The target is a DUF7674 domain-containing protein from Chitinophaga arvensicola.

Target sequence: MPFHKRDIEAPDFSVHEMMGLLLDAVVKAHQQTDHARLTQYYAFAAWCLRQRDKKLWNAAGVSFYEHLGNYEETRSALHLWVDKDVYLQISSLLERMMEPSAFKILDNTFLAKT

Starting minibinder sequence: MRRLSPEDERLKERLRSIVRRYAETGDAEEAAERLREAFREYGRRGLRVLRDLLRELKEIMDEEIVVDFFLLAYLVLSEA

The two are predicted to dock like this:
């Protein structure tokens, strides 16, 4: 998927804002161990990624998934909450944001999944 | 700031009422049903009105409520 960076003046900016709010809510839900909200939030992000509407799948990629490596709570739990098929679609976004050795450990965890 | 049509303003007021009740009760099933009713009546205009409401709600409501509400609204629109 040819993801592109957010542009504040782009017509899809409000979708990017929503994804940023979702990211903040996911981080908070991890801190609170709120698995019901985590299930709902990660399912929504995956649904956006599957849509034909580029505005949705691009915003889910660059404004939500790309940043999941930036927080200890999400980084350490990614393999539990993000399905392997989703990970394979967005792994290059994580690689760009993460320290190389940390990304390698994450990638190995996902490659070991069945 | 762009102006909404009178129909869009009525939808926005209806959506605001739905989110306020959701914030008070936590009843996601009721909120989803009221959203289905509103969007059935107004059709595809719902996405424009939702985006306008997002800018307002993020200034006055808890982040979790805003996210939960927009998740419900997007899911309802995807059903249509």
């Amino acid at each position: 998927m040819p993801f592109h960076k957010r542009d504040i003046e782009a017509p899809d900016f409000s979708v990017h804002e929503m994804m940023g709010l979702l990211l903040d809510a996911v981080v908070k839900a991890h801190q609170q161990t709120d698995h019901a909200r985590l299930t709902q939030y990660y399912a929504f992000a995956a649904w956006c990624l599957r849509q034909r509407d580029k505005k949705l799948w691009n915003a889910a990629g660059v404004s939500f998934y790309e940043h999941l490596g930036n927080y200890e709570e999400t980084r350490s739990a990614l393999h539990l909450w993000v399905d392997k098929d989703v990970y394979l679609q967005i792994s290059s976004l994580l690689e760009r944001m993460m320290e190389p050795s940390a990304f390698k450990i994450l990638d190995n965890t996902f490659l070991a999944k069945t | 700031m762009r102006r909404l049509s009178p129909e869009d303003e009525r939808l926005k007021e209806r959506l605001r009422s739905i989110v306020r009740r959701y914030a008070e009760t936590g009843d996601a099933e009721e909120a989803a049903e009221r959203l289905r009713e509103a969007f059935r009546e107004y059709g595809r205009r719902g996405l424009r009105v939702l985006r306008d409401l997002l800018r307002e709600l993020k200034e006055i409501m808890d982040e979790e409520i805003v996210v939960d509400f927009f998740l419900l609204a997007y899911l309802v629109l995807s059903e249509a």

All structures and effects on binding are computed estimates that have not been tested experimentally.

## V67T+F70K

When V67T+F70K is introduced into the starting design, predicted binding declines. Both substitutions make hydrophobic positions in the binder's helix 4 more polar. Neither design has a reliably modeled binding mode, so contacts cannot explain the decline.

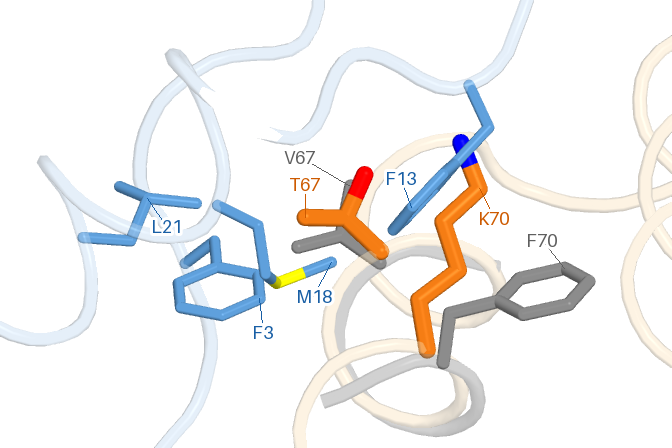
V67T+F70K near target Phe13, Met18 and Leu21, with the old binder laid onto the new pose (old side chains gray, new orange, target blue). Each close-up shows one of several predicted models, with close polar atoms joined by dashes; the text counts only contacts that most of the models share.

## L54F+D68N

Mutant L54F+D68N has diminished predicted binding relative to the starting design, still the current lead. It enlarges a side chain in helix 3 and removes a negative charge from helix 4. Its placement on the target is too uncertain to suggest a cause.

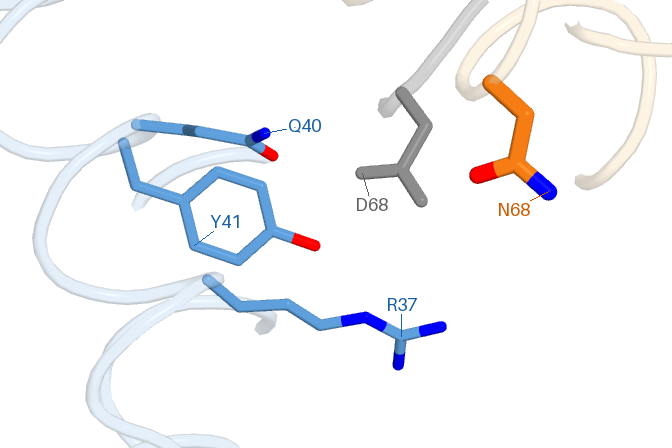
D68N with target Arg37, Gln40 and Tyr41.

## E63P+L71Y

With E63P+L71Y, computed binding stays about level, and the lead is kept. Helix 4 acquires a proline and an aromatic ring but still finds no dependable position on the target.

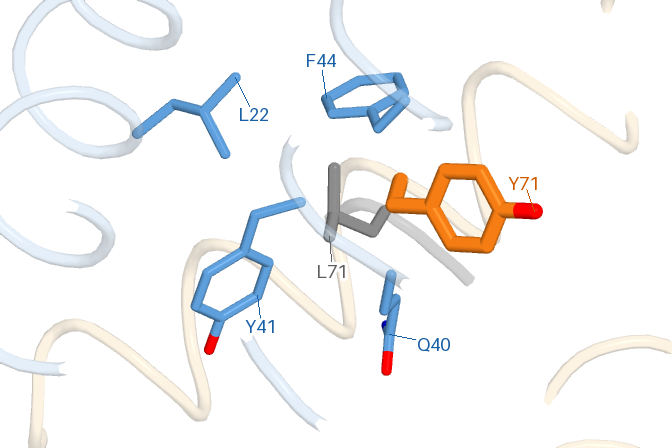
L71Y with target Leu22, Gln40, Tyr41 and Phe44.

## L71Y+S78L

The L71Y+S78L mutant is expected to bind more weakly than the current lead. Tyr71 now accompanies a bulkier, nonpolar residue near the end of helix 4. The complex remains poorly defined, and neither substitution can be singled out.

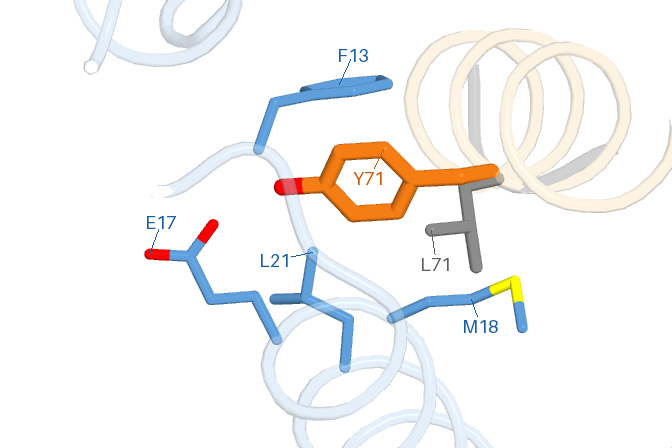
L71Y near target Phe13, Glu17, Met18 and Leu21, with the old binder laid onto the new pose.

## L71P

Once L71P is introduced, the predicted interaction persists largely unaltered, and the lead is retained. Proline usually disturbs a helix, but with both complexes unresolved, the tie says little about its tolerance here.

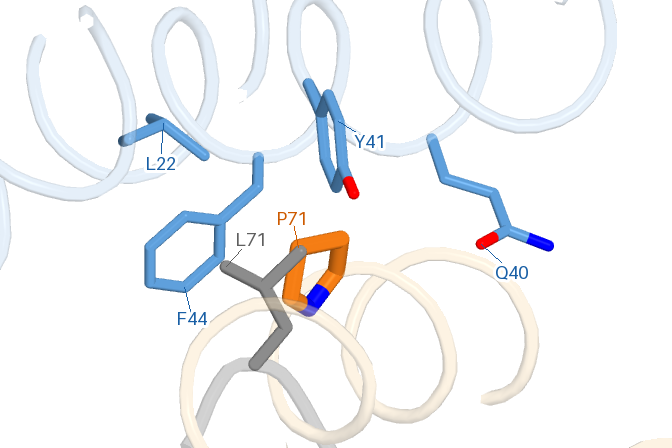
L71P with target Leu22, Gln40, Tyr41 and Phe44.

## R51Q+L75V

When R51Q+L75V is introduced, modeled binding holds roughly steady, leaving the lead unchanged. Gln51, in helix 3, only grazes target Val15, while Val75, in helix 4, makes no consistent contact. The lead offers no reliable contacts for comparison.

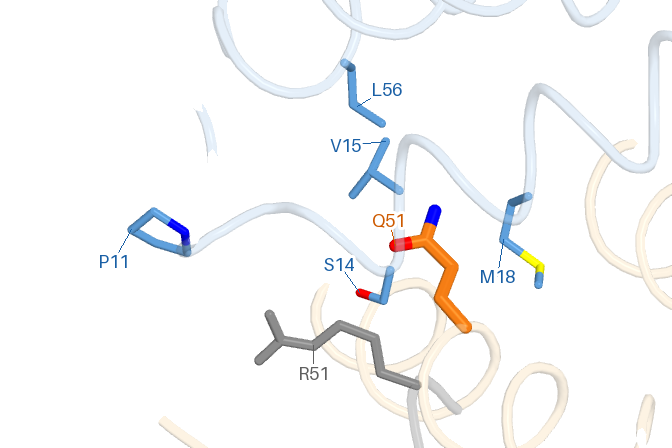
R51Q with target Pro11, Ser14, Val15, Met18 and Leu56.

## R3E+L71V

Mutant R3E+L71V shows greatly enhanced predicted binding and becomes the current lead. A defined complex emerges, with Val71 resting against target Phe44. Glu3 reverses a charge in a binder loop and has no persistent target contact. The compact, branched valine may help helix 4 settle against the aromatic ring, although the substitutions are not tested separately.

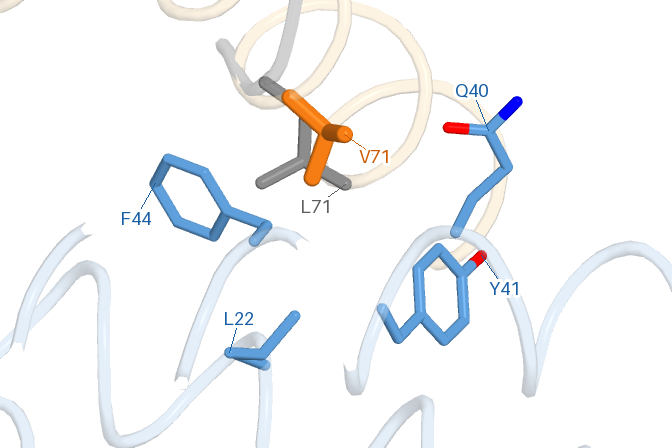
L71V with target Leu22, Gln40, Tyr41 and Phe44.

## R55D+Y74K

With R55D+Y74K, computed binding goes down sharply from the current lead. Arg55 in helix 3 has no regular partner in the lead, whereas Tyr74 in helix 4 lies against target Met18, Phe44 and Trp47. The mutant loses its defined binding mode. A charged lysine probably suits this nonpolar patch poorly, though Asp55 may contribute.

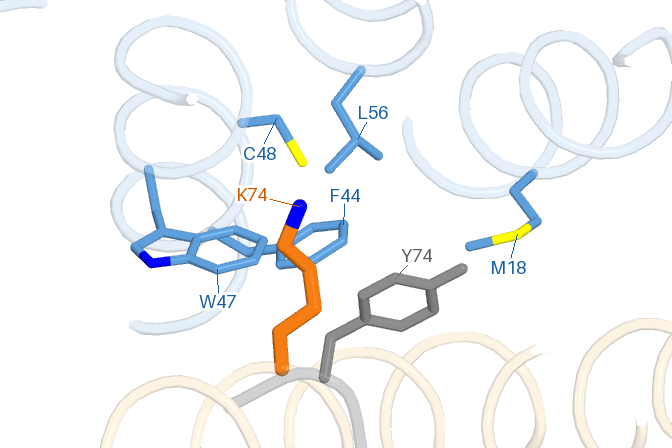
Y74K near target Met18, Phe44, Trp47 and Leu56, with the mutant laid onto the earlier pose.

## E63I

The E63I mutant is predicted to bind more strongly than the current lead and replaces it. Glu63, early in helix 4, touches target Leu21 and Asp24, bringing two negative charges together. Ile63 keeps both neighbors and adds target Ala25, so the gain plausibly reflects relieved repulsion and better hydrophobic packing. Next door, binder Glu64 gains a backbone hydrogen bond to target Tyr41 and loses its packing against Lys28.

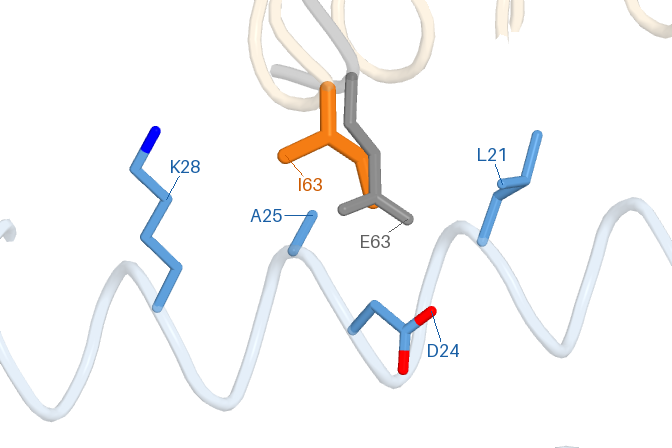
E63I with target Leu21, Asp24, Ala25 and Lys28.

## L54Y+V67A

Once L54Y+V67A is introduced, the modeled interaction weakens greatly. In the lead, Leu54 contacts target Phe13 and Met18. Tyr54 instead meets Glu17, Met18 and Leu21 and hydrogen-bonds to the Glu17 backbone. Val67 nestles among target Leu21, Leu22, Ala25 and Tyr41, of which Ala67 reaches only Tyr41.

Binder Arg55 also leaves target Phe13, and binder Phe70 leaves Met18 and Phe44. The lost packing apparently outweighs the new hydrogen bond, with each substitution's share unknown.

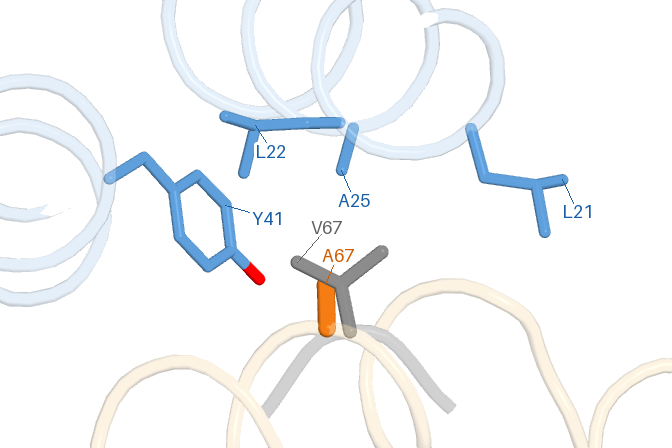
V67A with target Leu21, Leu22, Ala25 and Tyr41.

## D68E+Y74L

When D68E+Y74L is introduced into the current lead, predicted binding declines steeply. The lead's Asp68 forms a salt bridge with target Arg37 and a hydrogen bond to Tyr41, but the mutant can no longer be placed reliably. Glutamate may be too long for that geometry, or leucine too small to replace the Tyr74 ring.

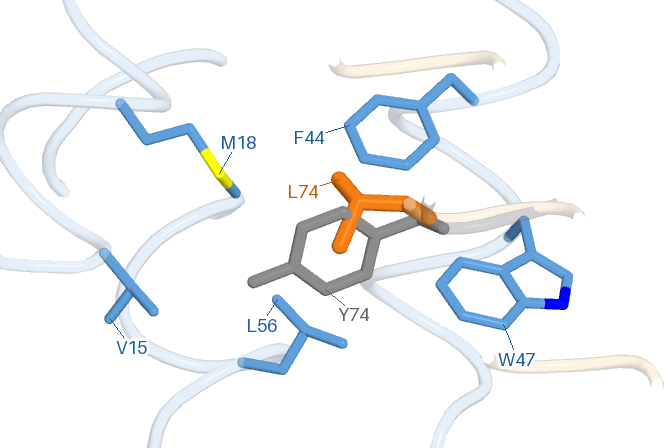
Y74L near target Met18, Phe44 and Trp47, with the mutant laid onto the earlier pose.

## M1R+R55I

Mutant M1R+R55I has diminished computed binding compared with the lead. The binder's N-terminal Met1 brushes target Asp12, while Arg1 makes no lasting contact. Ile55 leans on target Phe13, as Arg55 does. These small differences do not clearly explain the loss.

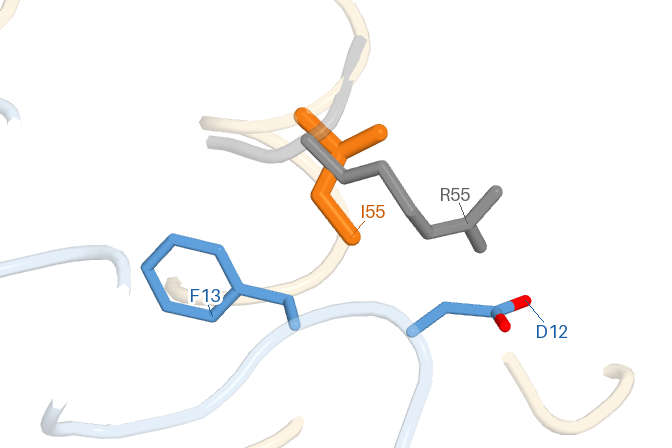
R55I with target Asp12 and Phe13.

## E64K

With E64K, predicted binding goes down. The lead's Glu64 forms a salt bridge with target Lys28, touches Arg37 and makes a backbone hydrogen bond to Tyr41. Lys64 instead lies against target Gln40 and Tyr41 in a different binding mode. A positive charge is presumably unwelcome beside the target's Lys28 and Arg37.

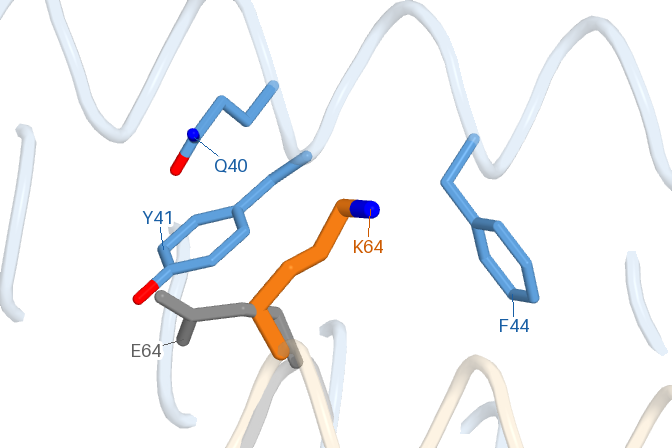
E64K near target Gln40, Tyr41 and Phe44, with the old binder laid onto the new pose.

## R51E+E64R

The R51E+E64R mutant is expected to bind far more weakly than the current lead. Arg51 rests on target Val15, whereas Glu51 just skims Ser14. Arg64 gains a hydrogen bond to target Gln32 and a salt bridge with Asp34, but gives up the Lys28 salt bridge and sits near the like-charged Arg37.

Binder Asp68 gains packing on target Tyr41, while Ile63 loses target Asp24 and Phe70 loses target Leu21 and Phe44. The result fits a preference for an acid at position 64, although Glu51 may share responsibility.

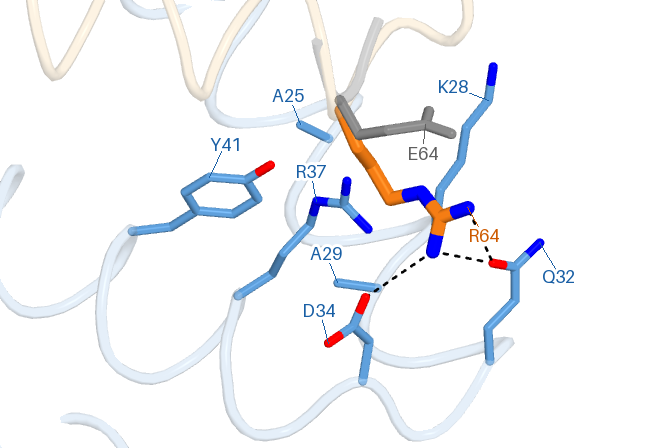
E64R with target Lys28, Gln32, Asp34, Arg37 and Tyr41.

## Y74I

Once Y74I is introduced, the predicted interaction weakens markedly. Ile74 retains target Phe44 and Trp47 but loses Met18. Binder Leu75 gains contact with the same two rings and Glu64 with target Lys28, while Arg51 and Phe70 lose target Val15 and Leu21, respectively. This single substitution suggests that hydrophobicity is not enough and that the patch needs tyrosine's broad ring, consistent with the lysine and leucine mutants.

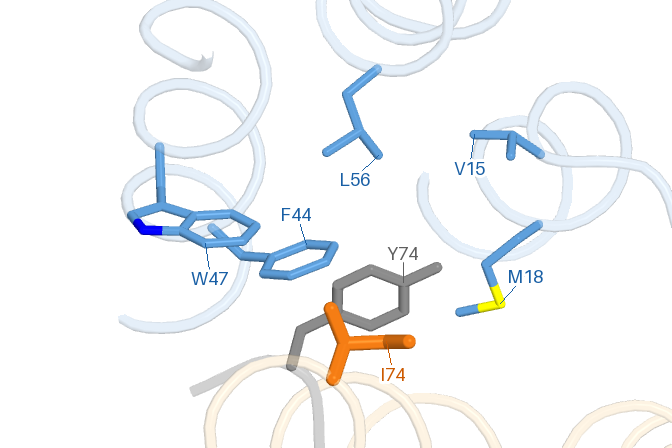
Y74I with target Met18, Phe44, Trp47 and Leu56.

## L47E+V71I

When L47E+V71I is introduced, modeled binding improves, and the mutant becomes the lead. Leu47 in helix 3 has no stable partner, whereas Glu47 forms a salt bridge with target Lys55, despite lying near Asp53. Ile71 keeps valine's contact with target Phe44 and extends to Tyr41.

Binder Arg51 gains a hydrogen bond to the target's Phe13 backbone but approaches the positive Lys55. Binder Glu64 regains packing on target Lys28 and loses its backbone hydrogen bond to Tyr41. The new ion pair and fuller packing could both contribute.

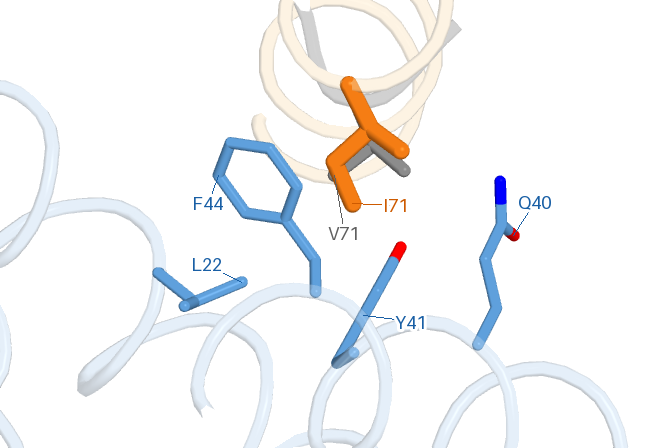
V71I with target Leu22, Gln40, Tyr41 and Phe44.

## What the target favors

The best design carries R3E+L47E+E63I+L71I relative to the start. It has a confidently modeled interface and far stronger predicted binding.

Final sequence: MRELSPEDERLKERLRSIVRRYAETGDAEEAAERLREAFREYGRRGERVLRDLLRELKEIMDIEIVVDFFILAYLVLSEA

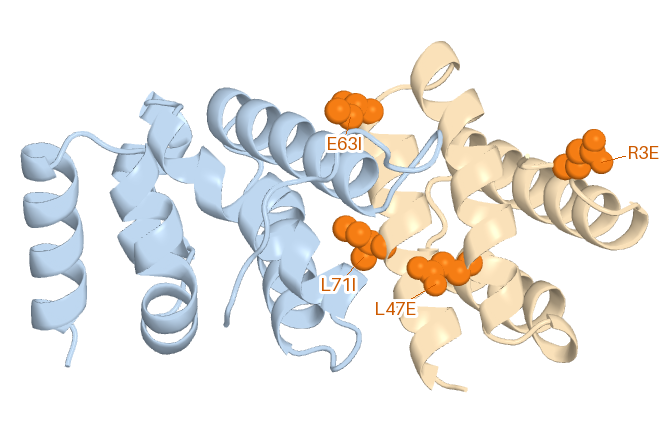
The final complex, with the target pale blue, the binder pale orange and the substituted side chains as orange spheres.

The predictions favor a hydrophobic face on the binder's helix 4. Ile63, Val67 and Phe70 cover the target surface formed by Met18, Leu21, Leu22 and Ala25. Position 71 appears to suit a β-branched residue, valine or isoleucine, against target Phe44. Tyr74 supplies a large ring spanning target Met18, Phe44, Trp47 and Leu56, with binder Leu75 and Ser78 also meeting Trp47. From helix 3, Arg51, Leu54, Arg55 and Lys58 gather around target Phe13.

Around this core, the models favor acids facing the target's basic residues: Glu64 with Lys28, Asp68 with Arg37 and Glu47 with Lys55. They disfavor an acid at position 63 beside target Asp24, a positive charge at 64 and replacement of the ring at 74. Less certainly, since the evidence comes from paired substitutions, they also argue against shrinking Val67 or making positions 67 and 70 polar.